Student: What is the target, and where does the binder sit on it?

Tutor: It is a GIY-YIG nuclease family protein from Lachnospiraceae, possibly just one domain of it. The binder, a nanobody, covers a patch of strands and the neighbouring loops and helices. All structures and binding effects here come from models and are not experimental findings.

Student: Here are the sequences, each numbered sequentially rather than by an antibody scheme.

Target: MTVKKFERRRVHCTDFSGVYVLHNCKNKKNYVGQSQRVMKRVNDHLTGHGCRDVYRDYKNGDKFYIHTIPFKGSGYRSLNALERDNIAKYSGYTRGYNKTKGNIG

Starting nanobody: QVQLQESGGGLVQAGGSLRLSCAASGSIFSINAMGWYRQAPGKQRELVAHSYDDDDTDYADSVKGRFTISRDNAKNTVYLQMNSLKPEDTAVYYCNALVRVGEGLYRDYWGQGTQVTVSS

The predicted pose of the binder on its target:
């Protein structure tokens, strides 16, 4: 979803536990994170209370595409496992904004 | 397993128009965004326009009002109508697509590029 669509949904939708991907459409870098409150956490990033490098690029006018992966129904045993898999799948550490390969526990 | 094919580039006089097309084929679950980038000699590749699956669009400041992006979802095809062309628009134009290729997995795919040359 675009940031515009995210802002509409955040006001009207119940928050949830899961993983999110912030895709920078200009440089194609990804940030992958987890939260018990995914919609709130994505908003934290877009308002300067999350990843500094994501916020810098967002404030500089880069367009972001957001997608979320709810934990319920994912088939993963933990949020950490879901996050680690998606950091790897989206190259969040190797080519993206992530500073680690995820939490191990 | 996904291929993007651009067409419609060429040589045009300043003030003229071109329409670029890009068709996606292969193993596609859905297309979340399609758009155009360009790269002029000695310059970095830059975003020109994007069309998103929620009907939102984005344009580079340098092309606003002159270029229009549109989609035909039935054909997995994006178009770029380029009007009032300037020599500064001369570049190789690359199609890009953000494609869902499996459960919860998205990948960027790129075309081979099409040359647009605008003569004065």
């Amino acid at each position: 979803m675009t940031v515009k669509k995210f802002e509409r949904r955040r006001v009207h939708c119940t928050d949830f536990s899961g993983v999110y991907v912030l895709h920078n459409c200009k440089n194609k870098k990804n940030y992958v994170g987890q939260s018990q409150r995914v919609m709130k956490r994505v908003n934290d990033h877009l308002t300067g209370h999350g990843c500094r490098d994501v916020y810098r690029d967002y404030k500089n006018g880069d367009k972001f595409y957001i997608h979320t992966i709810p934990f319920k129904g994912s088939g993963y045993r933990s949020l950490n496992a879901l996050e680690r898999d998606n950091i790897a799948k989206y190259s969040g550490y190797t080519r993206g904004y992530n500073k680690t390969k995820g939490n191990i526990g | 397993q996904v291929q993007l094919q651009e067409s419609g580039g060429g040589l045009v006089q300043a003030g003229g128009s071109l329409r670029l097309s890009c068709a996606a084929s292969g193993s596609i679950f859905s297309i979340n965004a399609m758009g155009w980038y360009r790269q002029a000699p000695g310059k970095q590749r830059e975003l020109v326009a994007h069309s998103y699956d929620d009907d939102d669009t984005d344009y580079a400041d340098s092309v606003k009002g002159r270029f229009t992006i549109s989609r035909d979802n039935a054909k997995n095809t994006v178009y770029l109508q380029m009007n009032s062309l300037k020599p500064e628009d001369t570049a190789v134009y690359y199609c890009n697509a953000l494609v869902r290729v499996g459960e919860g997995l998205y990948r960027d795919y790129w075309g081979q590029g099409t040359q647009v040359t605008v003569s004065s």

Each mutant is built on, and compared with, the best design so far, the incumbent. What happens with p.Asp56Tyr and p.Leu105Gln?

Tutor: Asp56, in the binder's CDR2, forms a salt bridge with target Lys4, and Leu105, in CDR3, rests on target Tyr90. The mutant is predicted to bind more weakly, with no reliable pose. Giving up a charge pair or a hydrophobic contact could each explain that, so the starting design stays.

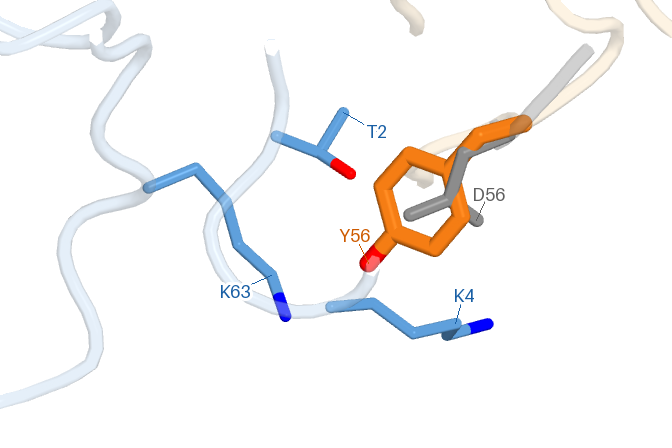
The p.Asp56Tyr substitution near target Thr2, Lys4 and Lys63, with the old side chain gray, the new one orange and target residues blue. The close-ups each come from a single predicted structure, whose polar contacts are dashed; the text goes by what most predictions agree on, which may be fewer bonds.

Student: What about p.Asp53Phe with p.Asn96Tyr?

Tutor: Asp53 in CDR2 hydrogen-bonds to target Tyr65, and Asn96 in CDR3 to target Lys28. The pair is predicted to impair binding and is dropped. The model cannot place the mutant with confidence; perhaps bulky rings fit poorly where small polar groups make hydrogen bonds.

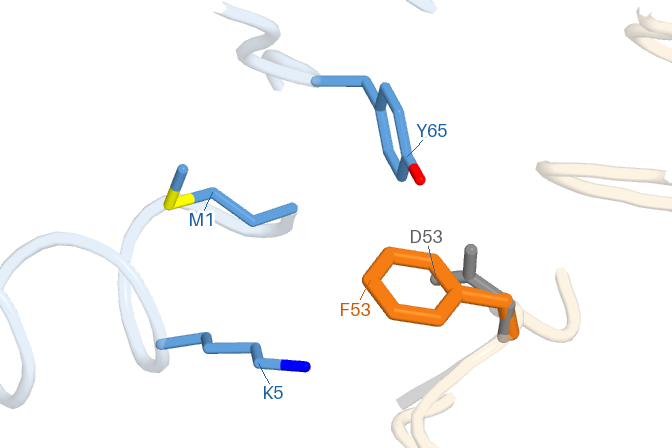
The p.Asp53Phe substitution with target Met1, Lys5 and Tyr65.

Student: And p.Asn32Pro, in CDR1?

Tutor: Asn32 lies against target Tyr65 and hydrogen-bonds to it. With proline, the modelled interaction gets stronger, making this the incumbent. Pro32 keeps only the packing, while the binder's framework Tyr37 gains a hydrogen bond to the backbone of target Lys26. Proline often stacks well on aromatic rings and may also steady the loop.

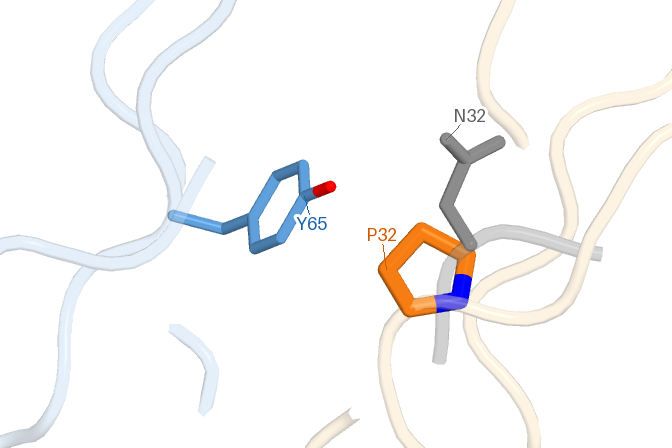
The p.Asn32Pro substitution beside target Tyr65.

Student: How do p.His50Tyr and p.Asp53Val fare?

Tutor: In CDR2, His50 touches target Cys25, and Asp53 has its hydrogen bond to target Tyr65. This mutant is expected to be a weaker binder and is set aside. No trustworthy pose emerges. Valine cannot make that bond and tyrosine needs more room than histidine, so either could be responsible.

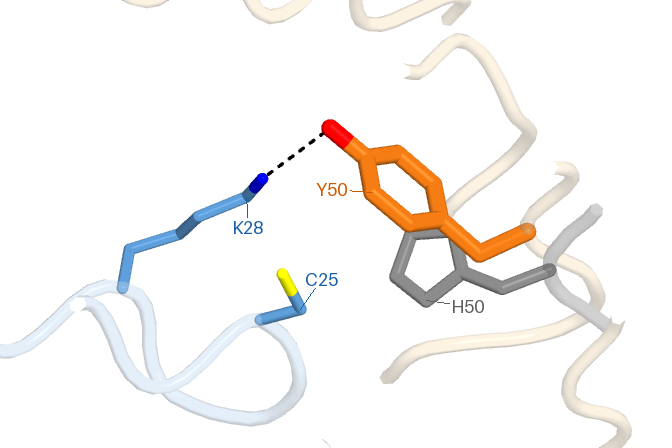
The p.His50Tyr substitution with target Cys25 and Lys28.

Student: What does p.Leu98Tyr do?

Tutor: Leu98 in CDR3 sits against target His23 and Tyr65. The substitution is predicted to be beneficial and is kept. Tyr98 touches the same residues, while binder Leu47 now reaches target Lys26 and binder Leu105 reaches target Lys89. A broad ring plausibly covers this aromatic patch better than leucine does.

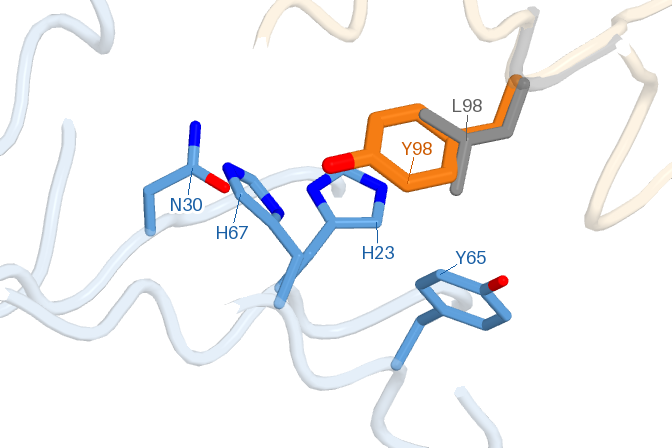
The p.Leu98Tyr substitution among target His23, Asn30, Tyr65 and His67.

Student: What about p.Ala33Val and p.Glu103Ser?

Tutor: Neither Ala33 in CDR1 nor Glu103 in CDR3 touches the target consistently. The mutant is predicted to bind more tightly, and both substitutions carry forward. Val33 meets target Tyr65, while Ser103 has no lasting contact. Hydrogen bonds also form from binder Tyr37 to target Lys28, and from binder Arg107 to the backbone of target Lys89. Valine may fill a small gap, but its effect cannot be separated from serine's.

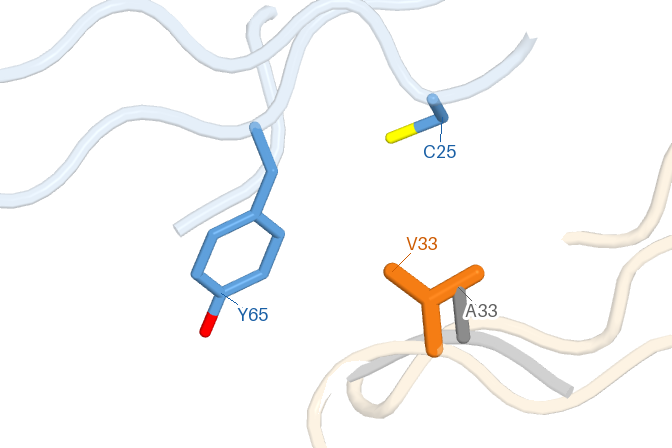
The p.Ala33Val substitution with target Cys25 and Tyr65.

Student: Suppose p.His50Tyr comes with p.Asp56Trp?

Tutor: His50 rests on target Cys25, and Asp56 now only grazes target Lys4 and Lys63. The modelled interaction gets much weaker, so the incumbent stands. Tyr50 keeps the packing and hydrogen-bonds to the target's Cys25 backbone and Lys28, while Trp56 lies on Lys4. However, binder Tyr52 leaves Cys25, and binder Tyr37 and Asp53 lose their hydrogen bonds to target Lys28 and Tyr65. The larger rings seem to gain contacts at their neighbours' expense.

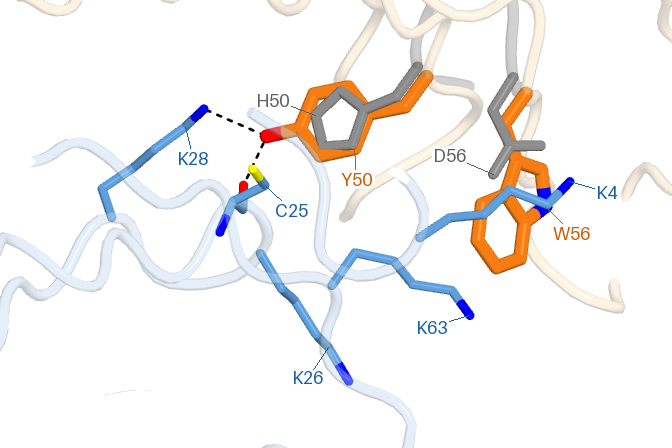
The p.His50Tyr and p.Asp56Trp substitutions with target Lys4, Cys25, Lys26, Lys28 and Lys63.

Student: And p.His50Tyr with p.Asp54Thr?

Tutor: Alongside His50 on target Cys25, Asp54 in CDR2 touches target Thr2 and hydrogen-bonds to it. This combination is predicted to be deleterious and is not kept. Tyr50 bonds to the backbone of target Cys25 and Lys26, but Thr54 hardly reaches Thr2. Binder Tyr52 again leaves Cys25, and binder Arg107 and Asp108 lose hydrogen bonds to target Lys89 and His23. Crowding by Tyr50 would fit every mutant containing it, though it never appears alone.

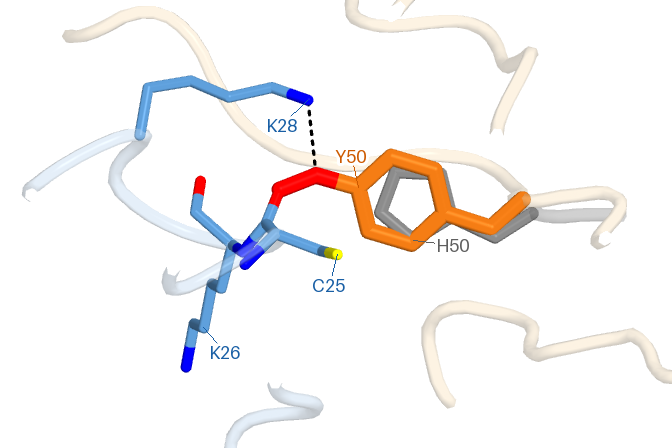
The p.His50Tyr substitution with target Cys25, Lys26 and Lys28.

Student: What happens with p.Asp58Asn?

Tutor: Asp58 in CDR2 lies against target Lys63. The substitution is predicted to improve binding and joins the incumbent. Asn58 makes the same contact, and binder Tyr37 loses its hydrogen bond to target Lys28. The contacts don't explain the gain, though they suggest that this position needs no negative charge.

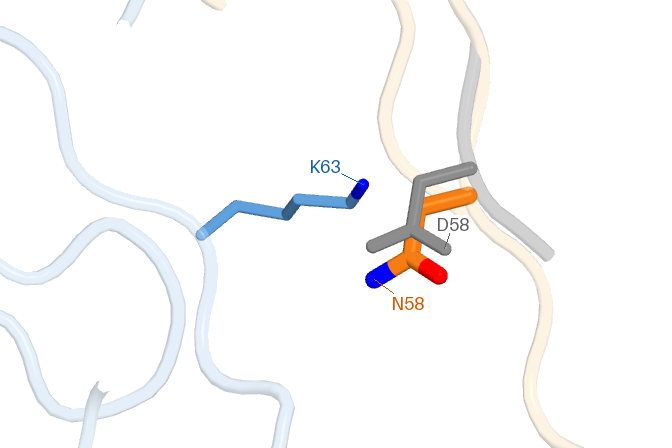
The p.Asp58Asn substitution beside target Lys63.

Student: How about p.Tyr98Gln?

Tutor: By now Tyr98 nestles among target His23, Tyr65 and His67, and hydrogen-bonds to His67. The mutant is expected to be a far weaker binder, so tyrosine stays. The pose becomes uncertain. Glutamine can hydrogen-bond but lacks a ring, and taken with leucine, this suggests that broad aromatic packing matters here.

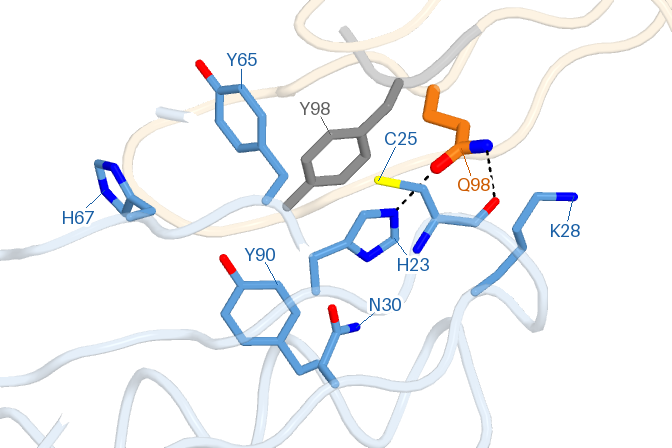
The p.Tyr98Gln substitution with target residues including His23, Tyr65 and His67.

Student: What of p.Leu105Ser with p.Tyr106Lys?

Tutor: In CDR3, Leu105 covers target Lys89 and Tyr90. Tyr106 touches target His67 and Tyr90, and its backbone hydrogen-bonds to Tyr90. The pair is predicted to impair binding severely and is discarded. There is no dependable pose. Stripping hydrophobic surface probably hurts, as might adding a positive charge near Lys89, but the two substitutions cannot be judged separately.

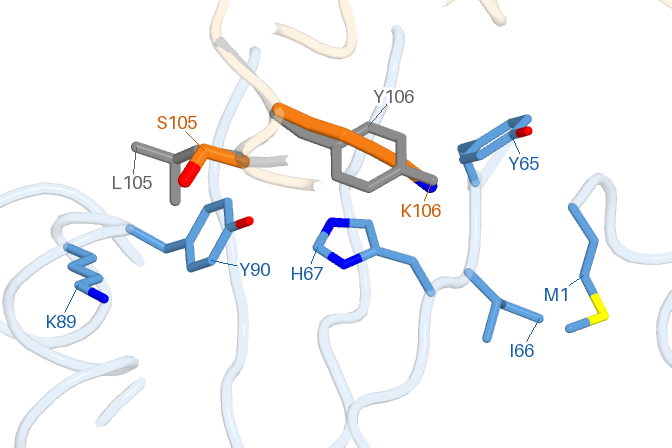
The p.Leu105Ser and p.Tyr106Lys substitutions with target residues including His67, Lys89 and Tyr90.

Student: And p.Asp54Arg?

Tutor: Asp54 still touches and hydrogen-bonds to target Thr2. With arginine, the design is predicted to bind much more weakly, and the incumbent remains. The model finds no convincing placement. A long, positive side chain may be repelled by target Lys4 nearby.

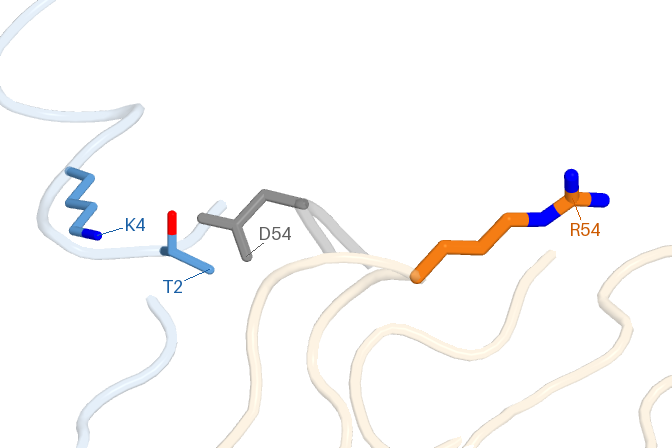
The p.Asp54Arg substitution near target Thr2 and Lys4.

Student: What does p.Pro32Ile do?

Tutor: Pro32 sits on target Tyr65. The substitution is predicted to be strongly deleterious, so proline stays. No pose is well supported. Since isoleucine is also nonpolar, proline's advantage over it and asparagine probably lies in its compact shape or its restraint of the backbone.

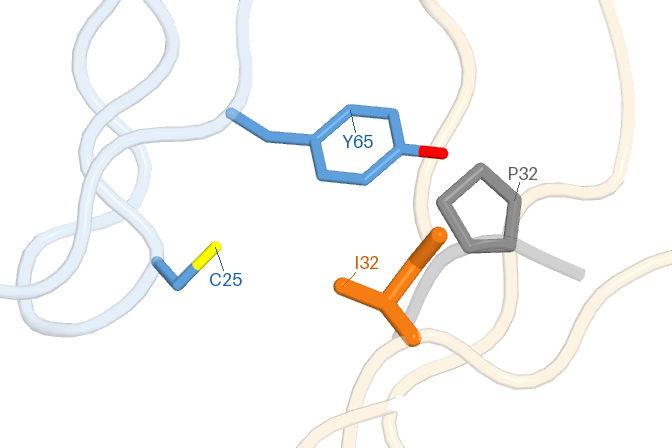
The p.Pro32Ile substitution with target Cys25 and Tyr65.

Student: How do p.Tyr52Met and p.Val101Leu fare?

Tutor: Tyr52 in CDR2 touches target Thr2, Cys25 and Lys63, while Val101 in CDR3 has no stable contact. The modelled interaction gets stronger, and this mutant becomes the incumbent. Met52 lies against target Thr2, Cys25 and Tyr65; Leu101 has no steady partner. Binder Val33 gains target Cys25, binder His50 reaches target Lys63, and binder Asp56 forms a salt bridge with that lysine. Binder Tyr98 lets go of target Tyr65, and binder Asp108 loses its bond to target His23. Flexible methionine may let its neighbours settle closer, although Leu101 could contribute indirectly.

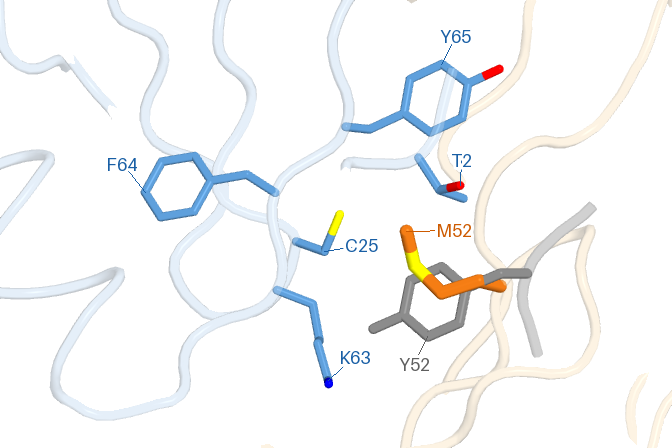
The p.Tyr52Met substitution among target Thr2, Cys25, Lys63, Phe64 and Tyr65.

Student: What about p.Met52Lys with p.Arg107Tyr?

Tutor: Met52 fits between target Thr2, Cys25 and Tyr65, and Arg107 in CDR3 hydrogen-bonds to the backbone of target Lys89. The mutant is expected to be a much weaker binder and is not adopted. Its pose is unreliable. Lysine would put a charge into a largely nonpolar contact near target Lys63, and tyrosine may not reproduce arginine's bond; either could matter.

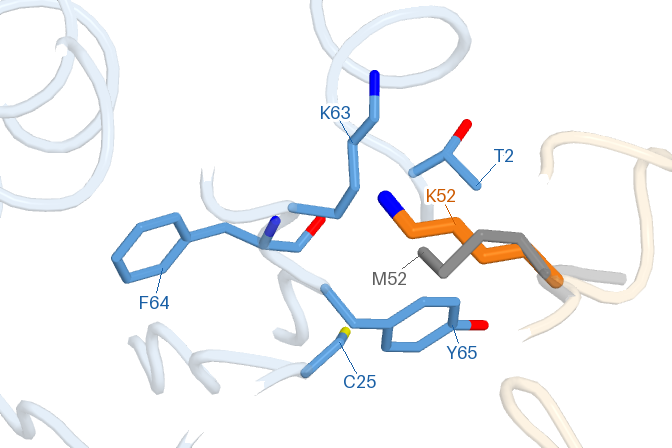
The p.Met52Lys substitution with target Thr2, Cys25, Lys63, Phe64 and Tyr65.

Student: And p.Asp54Glu?

Tutor: Asp54 retains its packing and hydrogen bond with target Thr2. The substitution is predicted to be neutral, leaving the incumbent in place. Glu54 has no persistent target contact, binder Asp56 loses its salt bridge with target Lys63, and binder Tyr98 regains target Tyr65. Set beside the arginine and threonine mutants, this hints that negative charge matters more here than the bond to Thr2.

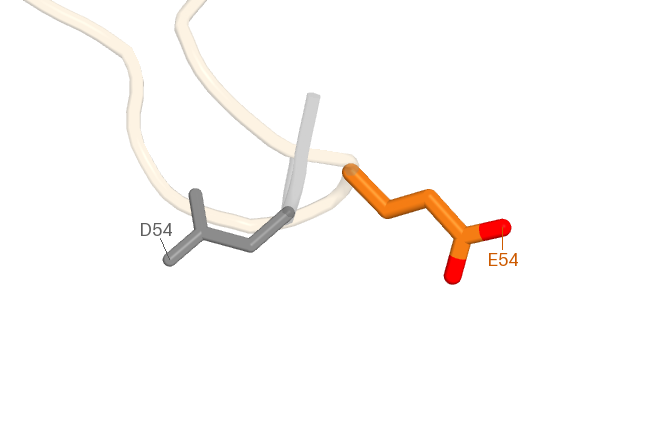
The p.Asp54Glu substitution, with no target residue close enough to be drawn.

Student: Which design is best overall?

Tutor: The one carrying p.Asn32Pro, p.Ala33Val, p.Tyr52Met, p.Asp58Asn, p.Leu98Tyr, p.Val101Leu and p.Glu103Ser. It is predicted to bind far more tightly than the starting nanobody, and its interface is modelled with confidence.

Final nanobody: QVQLQESGGGLVQAGGSLRLSCAASGSIFSIPVMGWYRQAPGKQRELVAHSMDDDDTNYADSVKGRFTISRDNAKNTVYLQMNSLKPEDTAVYYCNAYVRLGSGLYRDYWGQGTQVTVSS

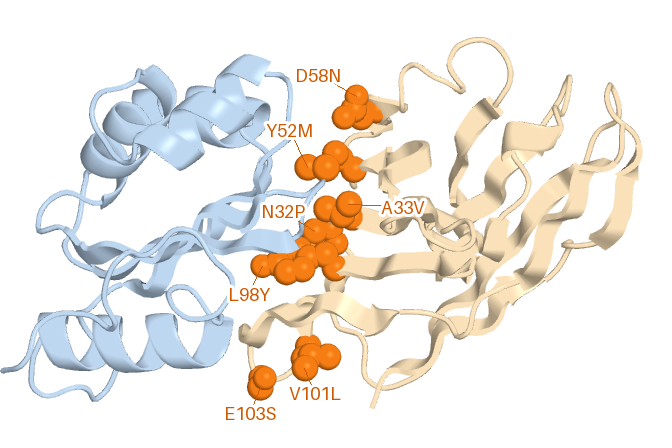
The whole final complex, with the target pale blue, the binder pale orange and the side chains that differ from the start as orange spheres.

Student: So what does this target want from a binder?

Tutor: The predictions favor close nonpolar packing around the target's Cys25 and Tyr65, supplied by the binder's Pro32, Val33 and Met52, with histidine retained at 50. They favor an aromatic ring at binder position 98, by target His23, and retaining binder Leu105 and Tyr106 against target Tyr90. The clearest evidence is for Pro32 and Tyr98, which are each tested alone.

Around that core, the target offers lysines and backbone groups. The best model pairs binder Asp56 with target Lys63, and binder Asn96 and Asp108 with target Lys28, while binder Tyr37 and Arg107 hydrogen-bond to the target's backbone. The predictions prefer an acid at binder position 54 and neutral asparagine at 58.

They argue against isoleucine at binder position 32, arginine at 54 and glutamine at 98. Less certainly, since these come only in pairs, they discourage larger rings at 50, 53, 56 and 96, lysine at 52 or 106, and polar side chains at 105.